# Changing a minibinder against a LytTR-type domain

The binder covers a patch on the HTH LytTR-type domain-containing protein from Bacteroidales, made up of a proline-bearing loop, a short helix and one face of the C-terminal helix. All structures and binding effects described here come from computation, not from experiment.

Target sequence: MPRLCINSRDELIIIDLEKVAYLRAQGNYTEVMYIEGQSLLLTLGLSRLETMIRDSMPKDRPGIFARMGRSLIINQRYLTRISVLNQKLTLSDRGKNAYSLSVPKDLLKGYKKAIAQAFASSAK

Starting design, a 90-residue minibinder: DPGLSPKEREEISLAKGAINLAAIHVLETAESSKQVVELVVKFGKGMENFKARRILRKHANKQFDIIAKHVAGDPDALAEVQEAQRELNQ

Modelled complex:
């Protein structure tokens, strides 16, 4: 299980990356939301966390996180729904936990098109 | 990235995400890796910027290298991946 270790002056935080649903920028902080509902705030910017995540993930598998504009990274393994009309993207463990995220319509249209294209050829 | 507009950077980021998801799908289902090639071609049609297309091709090649290592013990699967990767790079 890939783990991100964040070591600061007074605190060490170990994040099980496969359990993360999304990361979201909040000013100078990043909110990390676990799929099971716990969250934490990190004093790191989203772009720096994106690099640290990429460096911590196994290089022998495709990356699971996708950057969604400036303020959001999602774990695509939990992606279950995109609604362009409602401007929502749903992440779920397909059980008790689901998160509906507001995403700008133009990003969602592009992402929906990209995902649909990724699965189009496998229909055969 | 110099030479990319903000809109192009967003499109590249979304395309990389979709390429990764397609690669995960190939690894989990053992379906044809040509899905990745077709995705890169479709994104390329929508991108006028040569640098953007090159970035996506480089990213897709990384995914093919991962898939090839995963299937290296199966000659028929490896041959399919290598053929798809050659098509990507034409």
């Amino acid at each position: 299980m890939p783990r991100l270790c964040i070591n600061s002056r007074d605190e060490l935080i170990i994040i099980d990356l496969e359990k993360v649903a999304y990361l979201r920028a909040q000013g100078n902080y990043t909110e990390v939301m676990y799929i099971e509902g716990q969250s934490l705030l990190l004093t790191l910017g989203l772009s720096r966390l994106e690099t640290m995540i990429r460096d911590s993930m196994p290089k022998d598998r495709p990356g699971i996180f996708a950057r969604m504009g400036r303020s959001l990274i999602i774990n695509q393994r939990y992606l279950t729904r995109i609604s362009v009309l409602n401007q929502k993207l749903t992440l779920s463990d397909r059980g008790k936990n689901a998160y509906s995220l507001s995403v700008p319509k133009d990003l969602l249209k592009g992402y929906k098109k990209a995902i649909a294209q990724a699965f189009a050829s496998s229909a055969k | 990235d110099p030479g990319l507009s903000p809109k192009e950077r967003e499109e590249i980021s979304l395309a990389k995400g979709a390429i990764n998801l397609a690669a995960i799908h190939v690894l989990e289902t053992a379906e044809s890796s040509k899905q990745v090639v077709e995705l890169v071609v479709k994104f390329g049609k929508g991108m006028e910027n040569f640098k953007a297309r090159r970035i996506l091709r480089k990213h897709a090649n990384k995914q093919f290298d991962i898939i090839a290592k995963h299937v290296a013990g199966d000659p028929d699967a490896l041959a399919e991946v290598q053929e798809a990767q050659r098509e990507l790079n034409q």

The binder's first helix runs across the patch, from target Leu107 to Pro62 and Arg77. Its second helix meets the target around Ala114 and Ala118, and its third reaches the loop at Asp60. Each trial changes the working design, the best one so far.

## A23R and E28L

Binder Ala23 rests on target Pro62, and Glu28 forms a salt bridge with target Arg77. What do A23R and E28L do?

Predicted binding is much weaker, and no reliable pose emerges. Leucine cannot form the salt bridge and arginine may crowd Pro62, so either could be responsible.

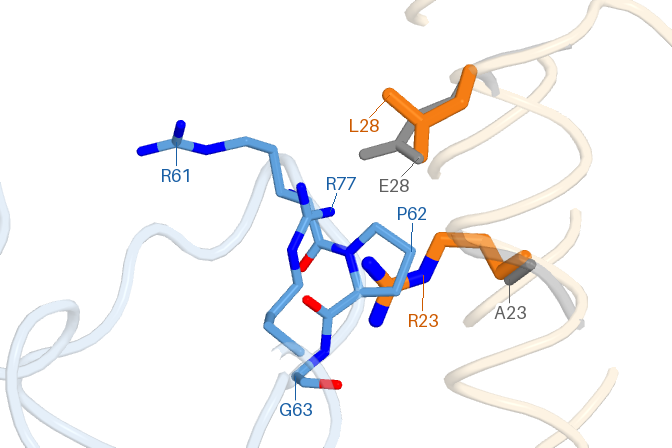
E28L and A23R overlaid on the earlier pose near target Pro62 and Arg77, with old side chains gray, new ones orange and target residues blue. Only one of the repeated predictions is pictured each time, with dashes for its possible hydrogen bonds; the text counts only contacts that most of the models share.

## A18E, Q35R and I66L

Binder Ala18 lies against target Ala114, Gln35 grazes Ala118, Ser121 and Ser122, and Ile66 covers Asp60 through Pro62. How do A18E, Q35R and I66L fare?

Predicted affinity is about the same, and the changes are not kept. The binder adopts a different pose in which none of the new residues holds a steady contact, so the tie says little about the original site.

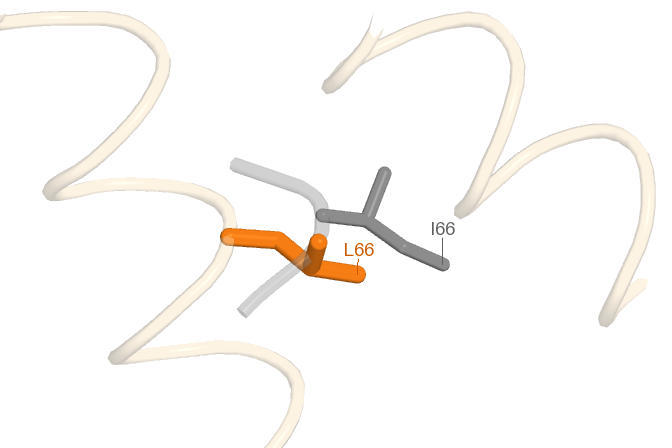
I66L with the old binder overlaid on the new pose, with no target residue close enough to draw.

## E10L, I24G and E28S

Binder Glu10 touches target Leu107, Ile24 sits against Pro62 and Arg77, and Glu28 pairs with Arg77. What follows from E10L, I24G and E28S?

Computed binding goes down sharply. Leu10 still meets Leu107, but Gly24 only brushes Pro62 and Ser28 has no lasting partner. Losing both grips on Arg77 is a plausible cause, and glycine may also loosen the helix.

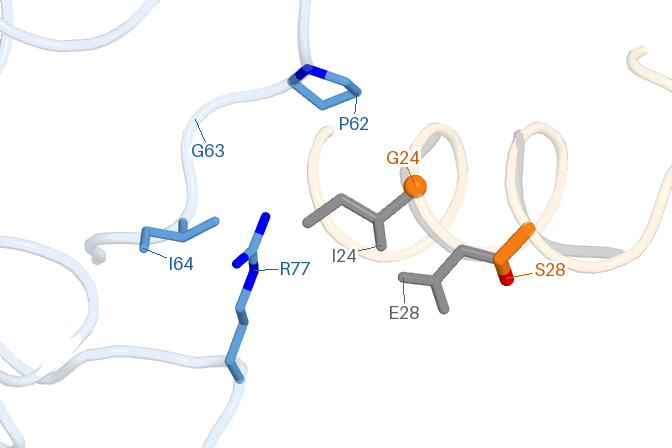
I24G and E28S beside target Pro62, Ile64 and Arg77.

## N20D and L39V

Binder Asn20 touches target Gly63 and hydrogen-bonds to its backbone, while Leu39 lies on Gln117 and Ala118. What is the effect of N20D and L39V?

This variant is expected to be a stronger binder and becomes the working design. Asp20 touches Gly63 without the hydrogen bond, Val39 keeps both partners, and binder Leu14 trades target Gly110 for Leu107. These contacts do not explain the gain, and neither change can be credited alone.

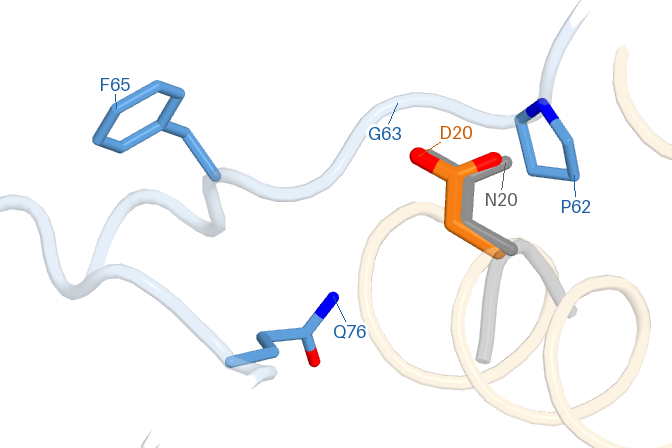
N20D beside target Pro62, Gly63 and Gln76.

## G17R, F43Y and I66R

Binder Gly17 makes a backbone hydrogen bond to target Gln76. Phe43 and Ile66 contact the target's Ala114 and Asp60 loop, respectively. What happens with G17R, F43Y and I66R?

The design is far less likely to bind, by the model, and has no dependable pose. Arginine may not fit where glycine sat, or may be repelled near the loop's Lys59 and Arg61, but the causes cannot be separated.

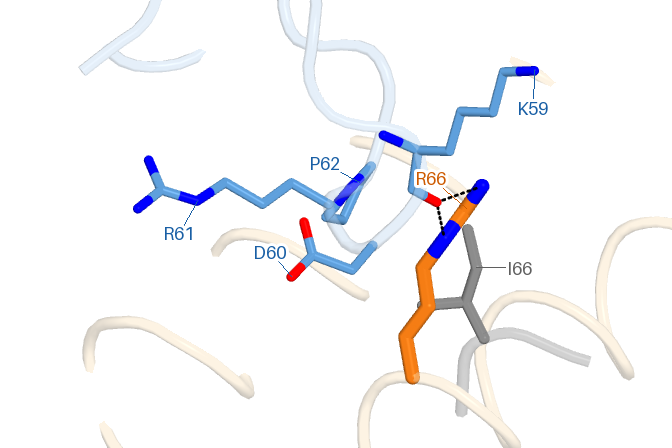
I66R beside target Lys59, Asp60, Arg61 and Pro62.

## K42S

In the working design, binder Lys42 presses against target Lys113, putting two positive charges close together. What does K42S do?

Predicted affinity is higher, and the change is carried forward. Ser42 touches target Ala114 and hydrogen-bonds to Gln117. Binder Ala18 and Ile24 also gain contacts, though Ala22 and Val39 leave target Ala118. Relief of the charge repulsion probably helps, perhaps together with the new hydrogen bond.

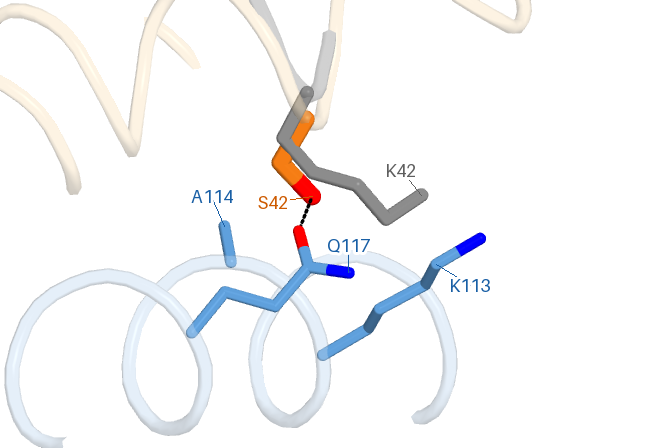
K42S among target Lys113, Ala114 and Gln117.

## A23E

Binder Ala23 sets its methyl group against the ring of target Pro62. How does A23E compare?

Predicted binding is weaker. Glu23 still touches Pro62, but a nonpolar ring offers a carboxylate nothing to pair with, which may account for the loss.

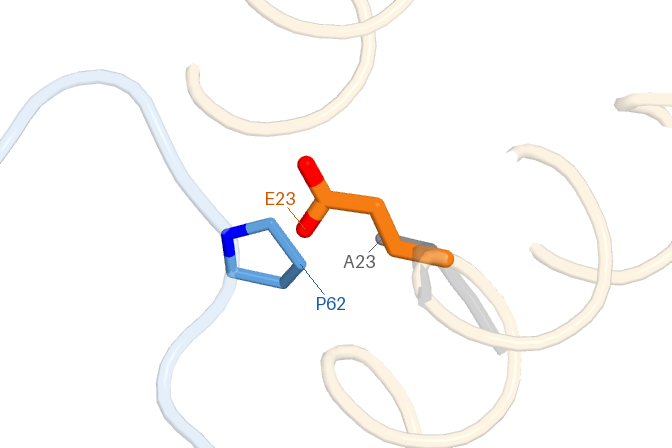
A23E next to target Pro62.

## G17S, N49K and H70Q

Binder Gly17 bonds to target Gln76 through backbone, Asn49 has no steady partner, and His70 skims target Asp60. Where do G17S, N49K and H70Q lead?

Computed binding goes up, and all three join the working design. The pose shifts: Ser17 keeps the hydrogen bond and adds target Ala66, Lys49 reaches Gln117, and Gln70 has no regular contact. Binder Ala18 settles on target Ala114 and Ile115, while a few contacts near the start of the first helix disappear. A snugger fit may be the reason, though no single change is isolated.

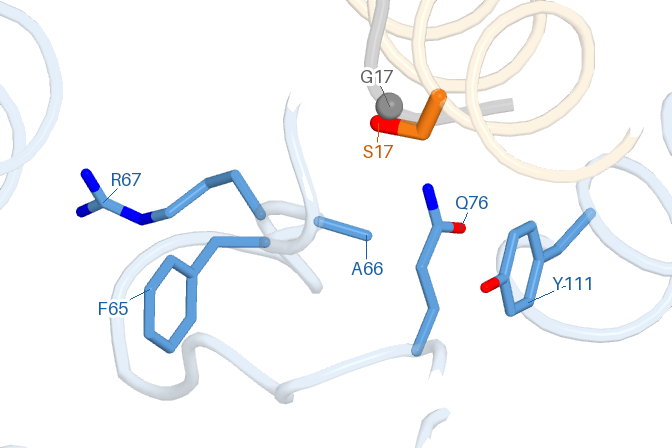
G17S near target Ala66, Gln76 and Tyr111.

## M47W and F50I

Binder Met47 and Phe50 both now lie on target Ala118, and Phe50 also meets Gln117. What comes of M47W and F50I?

The result is expected to be a much weaker binder. Neither new residue stays in touch with the target, and binder Lys49 loses Gln117. Both remain hydrophobic, which suggests that shape matters here as well as greasiness.

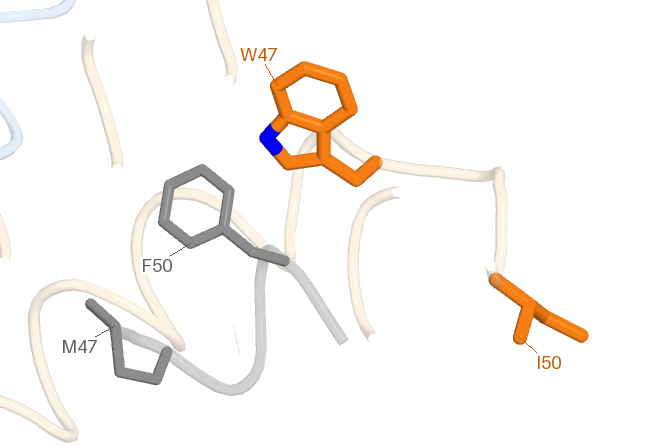
F50I and M47W with the old binder overlaid on the new pose, with no target residue near enough to show.

## A18I, I19T and H25A

Binder Ala18 nestles against target Ala114 and Ile115, Ile19 grazes Ala118, and His25 rests on Phe119. How does the design respond to A18I, I19T and H25A?

Predicted affinity is much lower. In a shifted pose, Ile18 meets target Tyr111 and Ala114, Thr19 has no stable contact, and Ala25 retains Phe119. Binder Glu10, Leu14 and Asp20 each lose a partner, so the bulkier Ile18 may be levering the helix out of place.

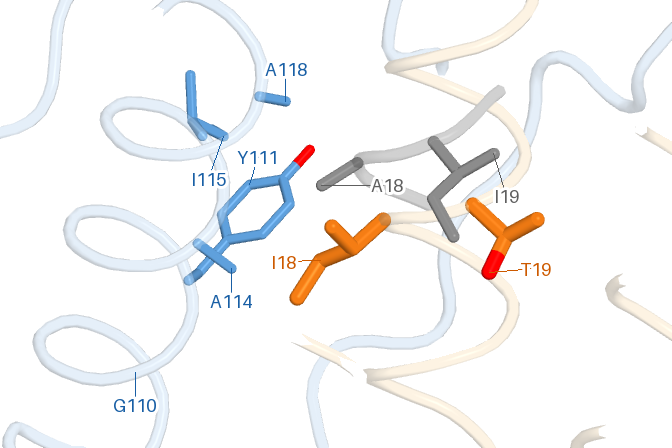
A18I and I19T beside target Tyr111, Ala114, Ile115 and Ala118.

## H25N

Binder His25 leans on the ring of target Phe119. What does H25N do by itself?

Predicted binding is essentially unchanged, and histidine stays. Asn25 makes the same contact, so an aromatic ring seems unnecessary here.

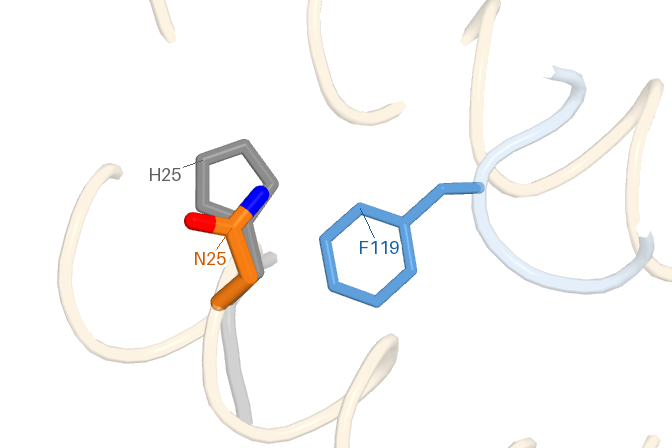
H25N next to target Phe119.

## A15D and K45M

Binder Ala15 only just reaches target Ala114, and Lys45 only just reaches Ala120. What is the outcome of A15D and K45M?

Computed binding goes down steeply, with no trustworthy pose. Such light contacts do not explain the drop, although aspartate is poor at forming helices and could disturb the binder's fold.

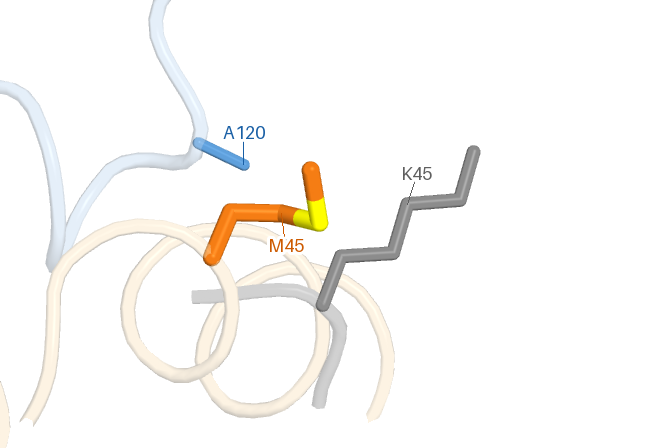
K45M overlaid on the earlier pose near target Ala120.

## L21W, I24M and I66K

Binder Leu21 sits among target Gln76, Ile115 and Phe119. Ile24 touches the target's Pro62, Ile64 and Arg77, and Ile66 its Asp60 and Arg61. What do L21W, I24M and I66K bring?

By the model, the variant is much less likely to bind. Trp21 keeps the same partners, Met24 swaps Pro62 for Gln76, and Lys66 adds a hydrogen bond to the Arg61 backbone. The pose shifts, and despite some new contacts, binder Ala22 leaves target Ala118 and Phe119. Tryptophan may be too large to let the helix sit flush.

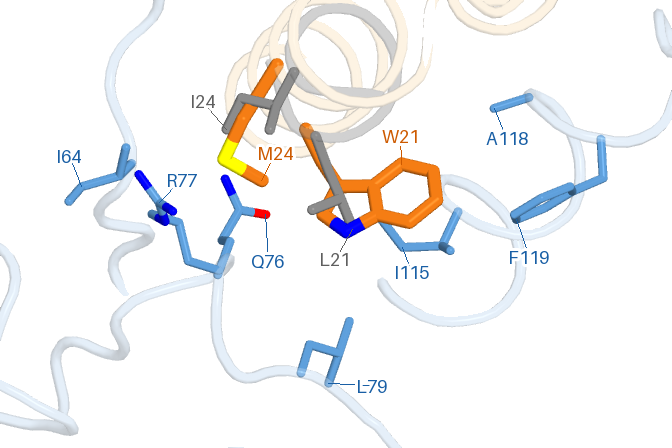
L21W and I24M among target Ile64, Gln76, Arg77, Ile115 and Phe119.

## S17L

Binder Ser17 touches target Ala66 and makes the backbone hydrogen bond to Gln76. How does S17L fare?

Predicted affinity is lower. Leu17 preserves both interactions and binder Leu14 gains target Leu107, but Asp20 loses Pro62. The space probably suits a small residue, in keeping with the earlier results for glycine, serine and arginine.

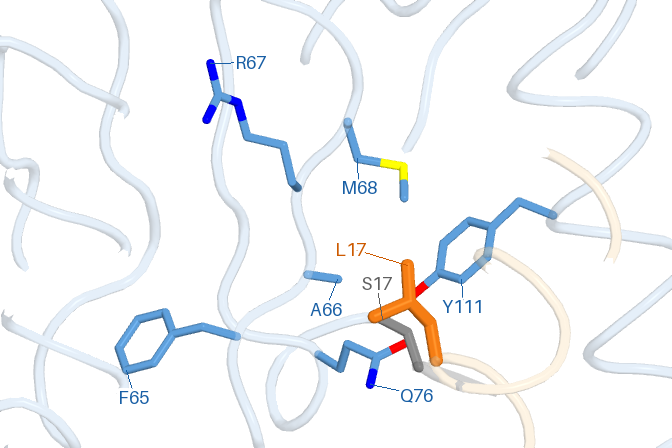
S17L near target Ala66, Gln76 and Tyr111.

## A23V

Binder Ala23 remains against target Pro62. What happens with A23V?

Predicted binding is much weaker. Val23 keeps the contact, while binder Met47 loses target Ala118. Since glutamate also loses ground here, limited room is a likelier explanation than charge alone. Valine's branch close to the backbone may be especially awkward in this helix.

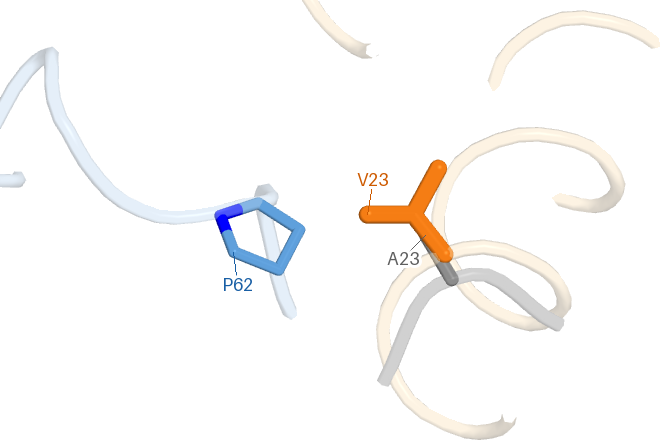
A23V against target Pro62.

## A18Q, L21S and F50M

Binder Ala18 contacts target Ala114 and Ile115, Leu21 contacts Gln76, Ile115 and Phe119, and Phe50 contacts Gln117 and Ala118. What results from A18Q, L21S and F50M?

The variant is expected to be a far weaker binder, and its placement is uncertain. Serine would leave the hydrophobic space at position 21 unfilled, though the other changes may contribute.

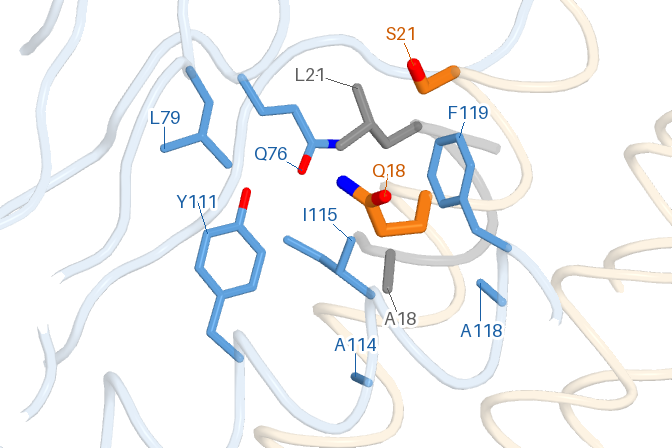
A18Q and L21S overlaid on the earlier pose near target Gln76, Ala114, Ile115 and Phe119.

## A18M, D20Y and G46S

Binder Ala18 faces target Ala114 and Ile115, Asp20 lies on Pro62 and Gly63, and Gly46 brushes Gln117, Ala118 and Ala120. What do A18M, D20Y and G46S do?

Computed binding goes down a long way, and no convincing pose is found. Every change adds bulk close to the target, so crowding is a reasonable guess.

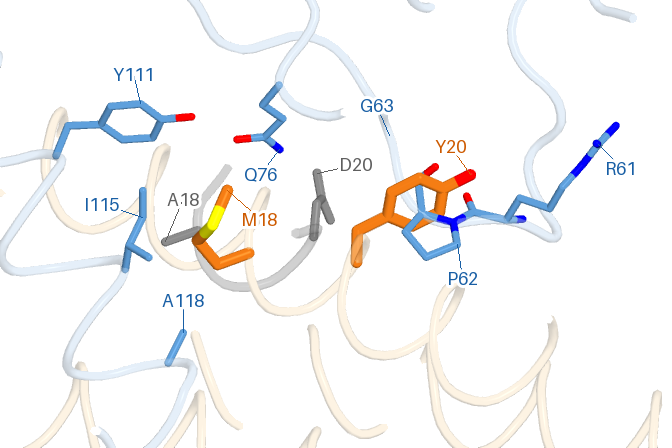
A18M and D20Y overlaid on the earlier pose near target Pro62, Gly63, Tyr111 and Ile115.

## What this target wants from a binder

The best design carries G17S, N20D, L39V, K42S, N49K and H70Q. Its predicted binding is much stronger than that of the starting design, and its interface is modelled with confidence.

Final design: DPGLSPKEREEISLAKSAIDLAAIHVLETAESSKQVVEVVVSFGKGMEKFKARRILRKHANKQFDIIAKQVAGDPDALAEVQEAQRELNQ

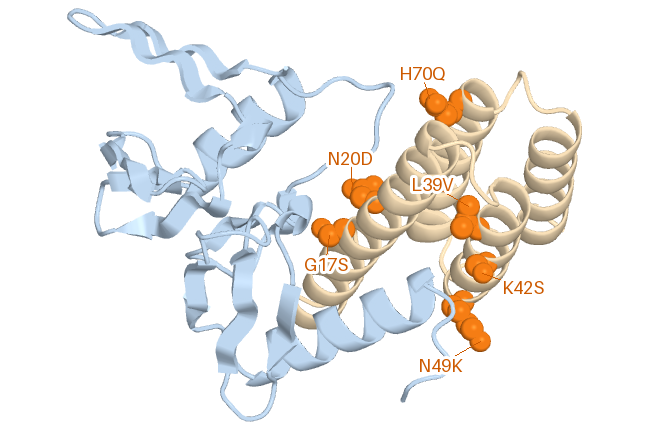
The whole final complex, with the target pale blue, the binder pale orange and side chains that differ from the start as orange spheres.

The predictions favor a first helix that lies close to the target, with small residues at the tight spots: Ser17 by target Ala66 and Gln76, Ala23 on Pro62 and, less certainly, Ala18 on Ala114 and Ile115. Medium-sized hydrophobic residues carry the middle, with binder Leu21 against target Ile115 and Phe119, and Ile24 against Pro62, Ile64 and Arg77. Binder Glu28 supplies a salt bridge to Arg77, while Met47 and Phe50 cover target Ala118. These larger residues are altered only in combination, so their individual worth is inferred. Binder position 25 accepts histidine or asparagine.

The predictions also favor a small, neutral polar residue at binder position 42 over a lysine beside target Lys113. They argue against added bulk at positions 17 and 23, and against stripping away the contacts around target Arg77 and Ala118.